# Editing a minibinder against a DUF4440 protein

How does a small protein hold on to an exposed stretch of β-sheet? This site, on a DUF4440 domain-containing protein from Pseudomonadota, offers backbone hydrogen bonds and a patch of small alanine and serine side chains, bordered by charged residues. Every structure and every change in binding described here is computed, and none is measured.

Target sequence: MTVSTATATRPAHAAHKSGTLSPHEQGILWDMEEHFWTSGADNARATTATNAVMVFPYPPGILQGDQIWTHLRERTGWHSVAMAERRVMRCHDIAILTYRVSAEKPDVPIYKALCASTYLNDEDTWLRISHQQTAVN

Starting binder: EELEYVDVRAYGEDDPFPVRLTGPRFTLEEVRALVARLARALGYAVEGITLEIRRYRDDGDLEEEEVAPLLAA

Computed backbone of the complex, before any changes:
């Protein structure tokens, strides 16, 4: 009597993926988002989908794909960041992180923004597919 | 010495807010100064904030934990 029962529970596959974000997964996502600010453009690129879209305060505004990396090489690599009002919302294989940020690096004013990043789970790997910053005073 | 990474959780009257400091040299005084600057930028009063400070080696191992008030003495 060898097994033929392995397949009965497959419909729960989608429900399980869309139902919860574990504390561990939340920690991974917040760590990825903090590194987006502090670890330079190459690290941001490694955690971001090739065709991602990002919206920055004008200028430059809306960027997609390789335009993002040109911009981030000039702006990313903040020395320190603080994130407040952090929220995670999930919908199926999508997680949306929202937060308020203050970011510091030498010789520039502290940068403050309201932010959102959207991550897609693709085969147990989270990739950022969009990011938006709304600068605040 | 190896790259050092510092995670801070700052606890005030409301929700904690995380701060990440990236760099090889963050004394307690430097952590206090940066966290206070960032907290004020987010609109927090800095009195009464407690810091939980975790320092990590570049391989991800926790090297040191410390709890201290944000304001010295």

At the start, the binder's second strand pairs with the target's backbone from His79 to Met83, and its first helix lies across the neighbouring sheet. Each trial edits the best design so far, which we call the parent sequence.

Trial 1. We begin with leucine 42 to phenylalanine, in the binder's helix. The leucine touches the target's Ala82, Ala84, Arg100, Val101 and Ser102. Predicted affinity goes up, and the edit is kept. The ring retains those contacts and adds Met83, probably covering the patch more fully, although binder Leu38 loses some contacts.

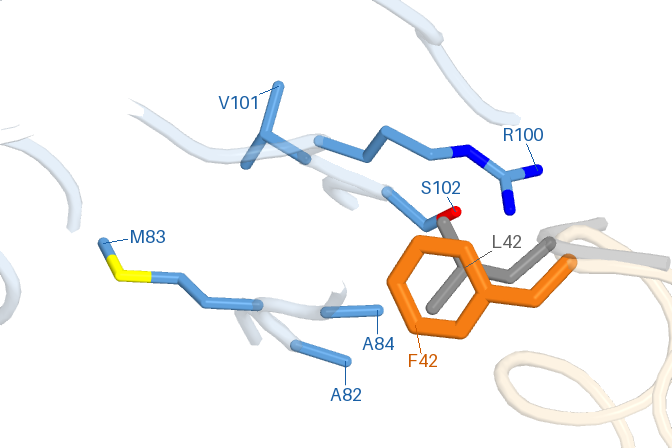
Leucine 42 to phenylalanine, with the old side chain gray, the new one orange and target residues, including Ala82, Met83 and Arg100, blue. Here and below, any dashes link polar atoms that lie close in one sampled model; the text counts only contacts that most of the models share.

Trial 2. Two binder loops change: aspartate 15 to threonine and phenylalanine 26 to valine. The aspartate grazes target Glu85, and the phenylalanine rests on target His79. The predicted verdict is greatly reduced binding, so both edits are dropped. No reliable complex emerges, and we cannot separate their effects.

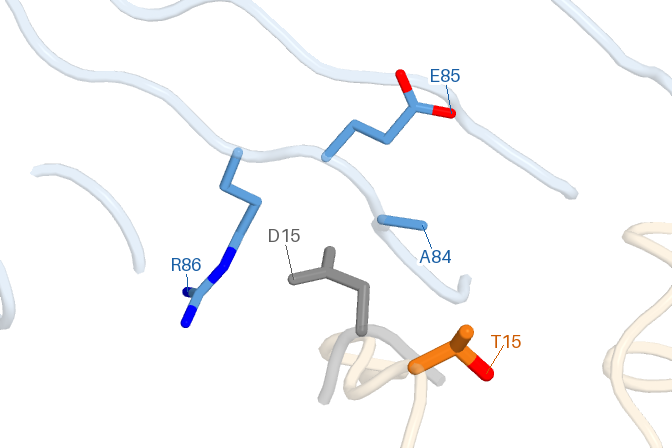
Aspartate 15 to threonine, overlaid on the parent's pose near target Ala84, Glu85 and Arg86.

Trial 3. The binder's first strand takes tyrosine 5 to asparagine and aspartate 7 to glutamate. The tyrosine touches target His35, while the aspartate sits near target Asp31 and Glu34. Against the parent sequence, the pair is predicted to lose heavily and is discarded. Its placement is uncertain; lost ring packing or greater repulsion between acids could be responsible.

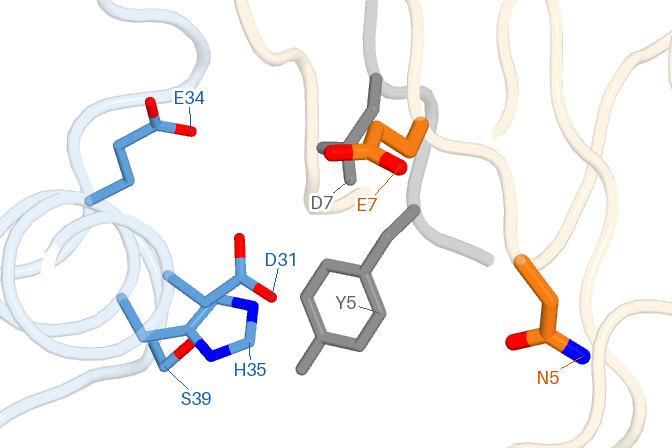
Tyrosine 5 to asparagine and aspartate 7 to glutamate, near target Asp31, Glu34 and His35.

Trial 4. Next is leucine 21 to isoleucine, where the pairing strand meets target Ser80. Predicted affinity falls sharply, and leucine stays. There is no dependable bound structure, and the contacts do not explain why shifting a methyl group costs so much in this parent sequence.

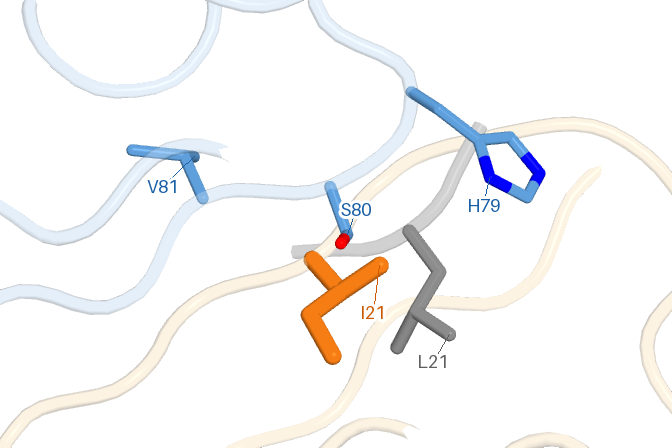
Leucine 21 to isoleucine, overlaid on the parent's pose near target His79, Ser80 and Val81.

Trial 5. Aspartate 15 to histidine alters only the loop residue that brushes target Glu85. The computed verdict is much weaker binding, so aspartate remains. The binder has no convincing placement. So light a contact hardly explains this; perhaps aspartate helps shape the loop.

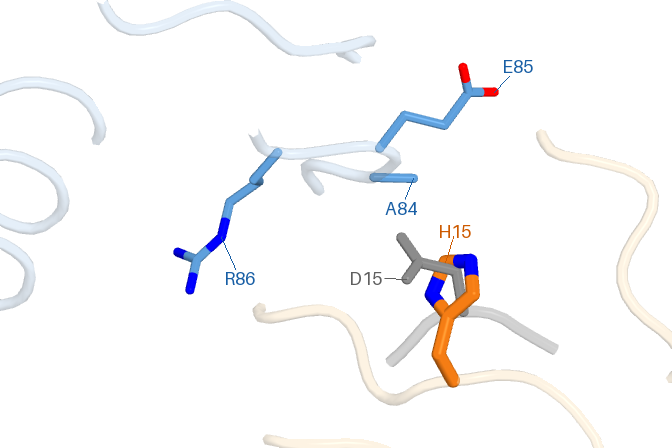
Aspartate 15 to histidine, beside target Ala84, Glu85 and Arg86.

Trial 6. Now take threonine 22 to valine with leucine 38 to phenylalanine. The threonine, just past the pairing strand, touches target Thr38 and His79; the helix leucine touches target Ala82 and Ser102. Against the parent sequence, the pair wins on predicted binding and is carried forward. Valine keeps the backbone pairing with His79, while the ring adds target Ser80, Val81, Ala103, Glu104 and Ile110. Broader packing may help, but neither edit is tested alone.

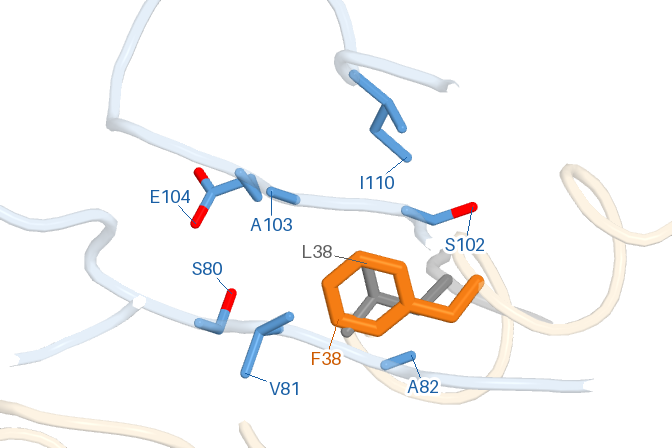
Leucine 38 to phenylalanine, with target residues including Ser80, Ala82, Ser102 and Ile110.

Trial 7. Phenylalanine 42 to arginine replaces the ring spanning target Ala82 to Ala84 and Arg100 to Ser102. Expected affinity drops steeply, and the edit is set aside. The model cannot place the binder with confidence. Plausibly, a flexible cation packs poorly here and is repelled by Arg100.

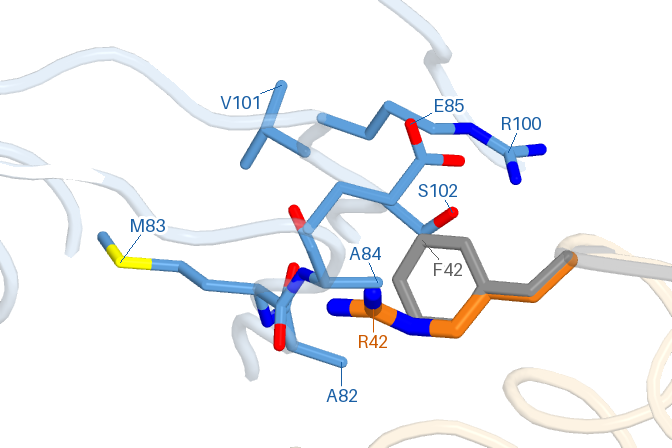
Phenylalanine 42 to arginine, overlaid on the parent's pose near target Ala82, Ala84 and Arg100.

Trial 8. Proline 18 to glycine removes a strand side chain that touches target Met83 and Arg86. The predicted verdict is roughly unchanged binding, and the parent sequence stands. That packing disappears, as does binder Ala41's contact with target Ile110, but the backbone hydrogen bond to Met83 survives. The backbone may matter more here than the proline ring.

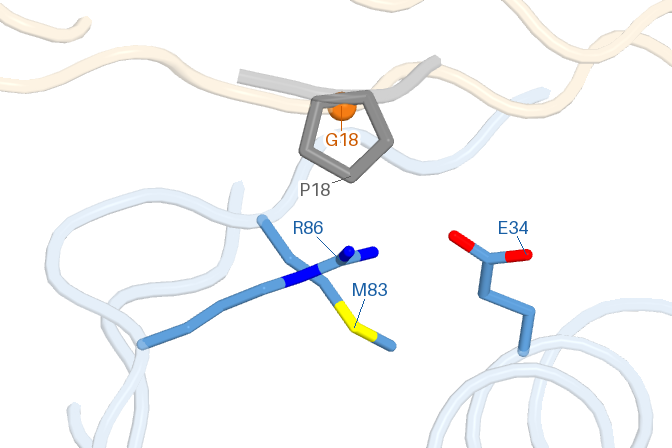
Proline 18 to glycine, beside target Glu34, Met83 and Arg86.

Trial 9. Phenylalanine 38 to tryptophan enlarges the helix ring lying over target Ser80 to Ala82, Ser102 to Glu104, and Ile110. Against the parent sequence, it is expected to lose badly and is dropped. No trustworthy arrangement is found; the indole may be too bulky for this space.

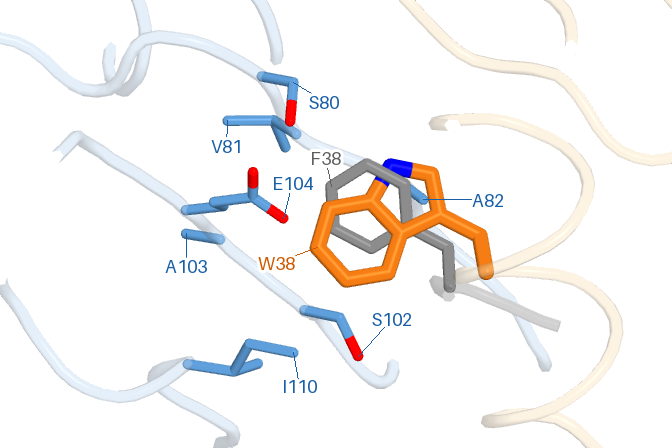
Phenylalanine 38 to tryptophan, near target Ser80, Ala82, Ser102 and Ile110.

Trial 10. Phenylalanine 42 to isoleucine changes the residue that covers target Ala82 to Ala84 and Arg100 to Ser102. Modelled affinity goes far down, so phenylalanine stays. Isoleucine only skims Ala84 and Ser102, the backbone hydrogen bond to Arg100 is gone, and binder Tyr44 loses Ala84. A β-branched side chain seems to lack the reach of leucine or phenylalanine.

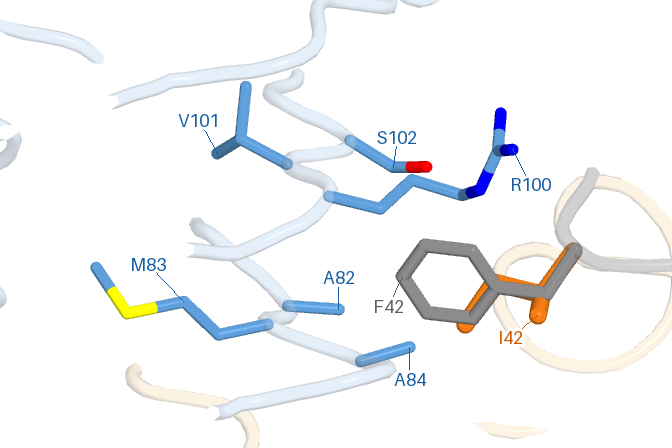
Phenylalanine 42 to isoleucine, near target Ala84, Arg100 and Ser102.

Trial 11. Aspartate 15 to asparagine comes with tyrosine 44 to aspartate, both in loops. In this parent sequence, Asp15 hydrogen-bonds to the backbone of target Glu85, and Tyr44 leans on target Ala84. The predicted verdict is a large loss of binding, and neither edit is kept. The bound geometry is unresolved, and either the altered loop or the missing ring could be the cause.

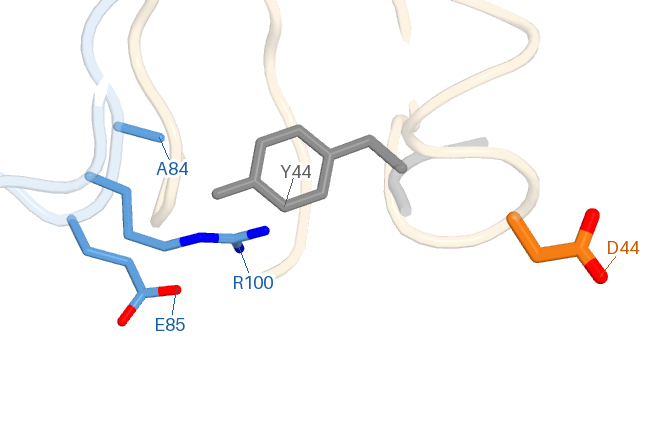
Tyrosine 44 to aspartate, overlaid on the parent's pose near target Ala84, Glu85 and Arg100.

Trial 12. Phenylalanine 42 to asparagine puts an amide where the ring meets target Ala82, Ala84, Arg100 and their neighbours. Against the parent sequence, it loses by a wide predicted margin and is rejected. No credible complex results, probably because a short polar group cannot replace the nonpolar cover.

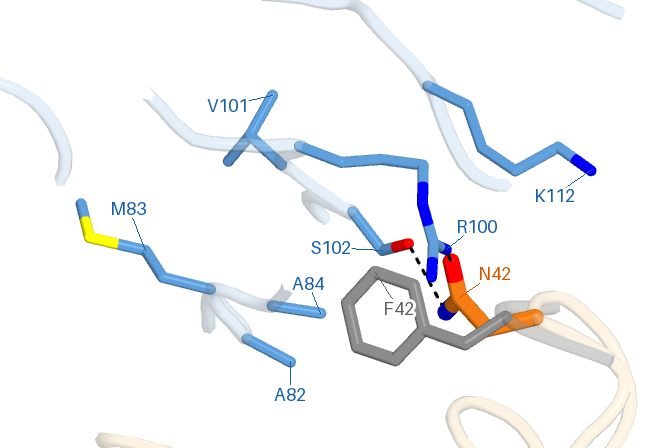
Phenylalanine 42 to asparagine, near target Ala82, Ala84, Arg100 and Ser102.

Trial 13. Phenylalanine 17 to tryptophan changes a pairing-strand residue that touches target Ala84. Computed affinity rises, and the edit joins the parent sequence. Tryptophan reaches Ala82 as well as Ala84, suggesting that these small side chains leave room for a wider ring.

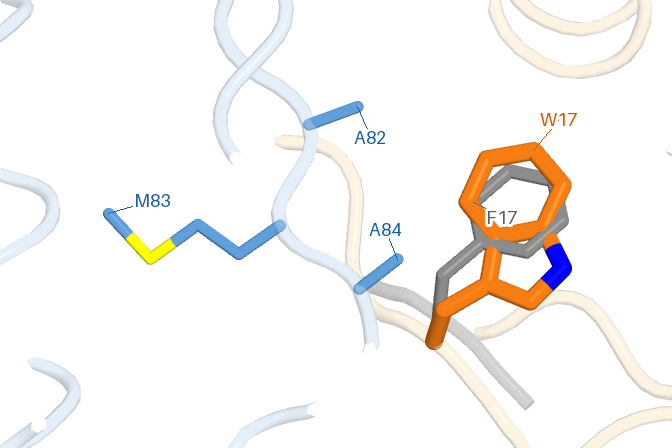
Phenylalanine 17 to tryptophan, beside target Ala82, Met83 and Ala84.

Trial 14. The same strand takes proline 18 to asparagine and leucine 21 to isoleucine. Proline touches target Met83 and Arg86, and leucine touches target Ser80. The predicted verdict is improved binding, and both edits are kept. Asparagine preserves the Met83 backbone bond and hydrogen-bonds to Arg86, while isoleucine still meets Ser80. Binder Arg25 gains a salt bridge to target Glu104, and binder Arg20 leaves target His35. The new polar contacts may help, though neither edit can claim the gain. Notice that this isoleucine fared badly in trial 4, so its effect seems to depend on the surrounding sequence.

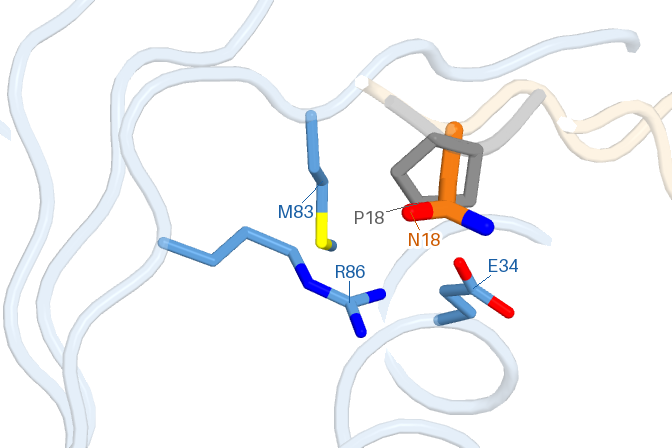
Proline 18 to asparagine, beside target Glu34, Met83 and Arg86.

Trial 15. Arginine 37 to leucine changes a helix residue that forms a salt bridge with target Glu104 and lies against target Ile110. Against the parent sequence, it is predicted to bind far more weakly, so arginine stays. The model offers no firm placement; losing the charge pair is a likely reason.

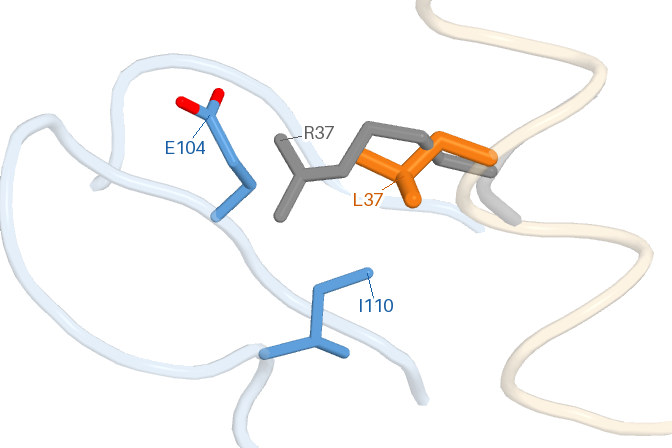
Arginine 37 to leucine, overlaid on the parent's pose near target Glu104 and Ile110.

Trial 16. Proline 16 to aspartate comes with aspartate 58 to proline; neither loop residue has a consistent target contact. Predicted affinity is about flat, and the parent sequence is retained. Binder Asp16 gains a backbone hydrogen bond to target Arg86, while binder Asn18 loses its bond to that arginine, and Pro58 makes no lasting contact. These and other shifts may simply cancel.

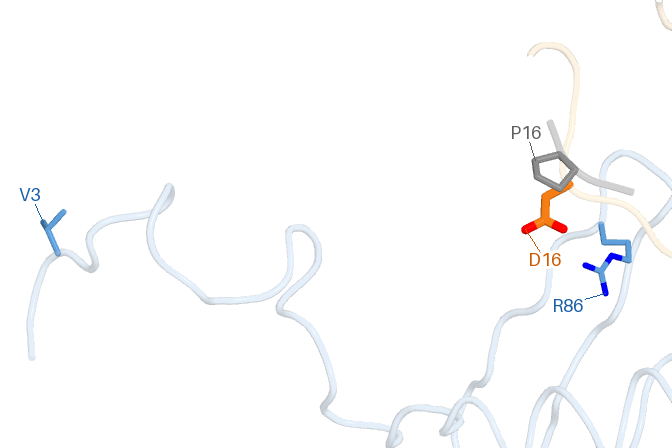
Proline 16 to aspartate, near target Val3 and Arg86.

The best design is the one from trial 14, predicted to bind far better than the start, with a confidently modelled interface. It carries Trp17, Asn18, Ile21, Val22, Phe38 and Phe42.

Final binder: EELEYVDVRAYGEDDPWNVRIVGPRFTLEEVRALVARFARAFGYAVEGITLEIRRYRDDGDLEEEEVAPLLAA

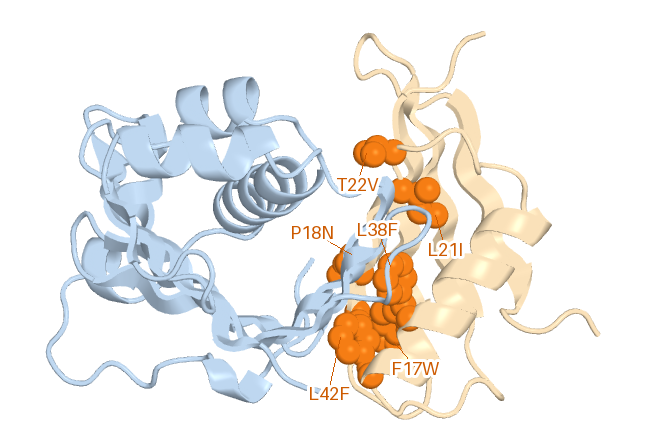
The final complex, with the target pale blue, the binder pale orange and side chains that differ from the start as orange spheres.

So what does this target want? The predictions favor a binder strand whose backbone at positions 18, 20 and 22 pairs with target Met83, Val81 and His79. They favor aromatic cover over the target's small side chains, with tryptophan at binder position 17 and phenylalanine at 38 and 42. Around that core, they favor complementary polar groups: binder Arg20 faces target Asp31 and Glu34, binder Arg25 and Arg37 face target Glu104, and binder Asn18 meets target Arg86.

The predictions disfavor arginine, asparagine or isoleucine at binder position 42, tryptophan at 38 and leucine at 37. They also favor leaving Asp15 alone, although only its histidine replacement is tested singly. Isoleucine at 21 deserves caution, because it is favored only alongside Asn18 in the later parent sequence.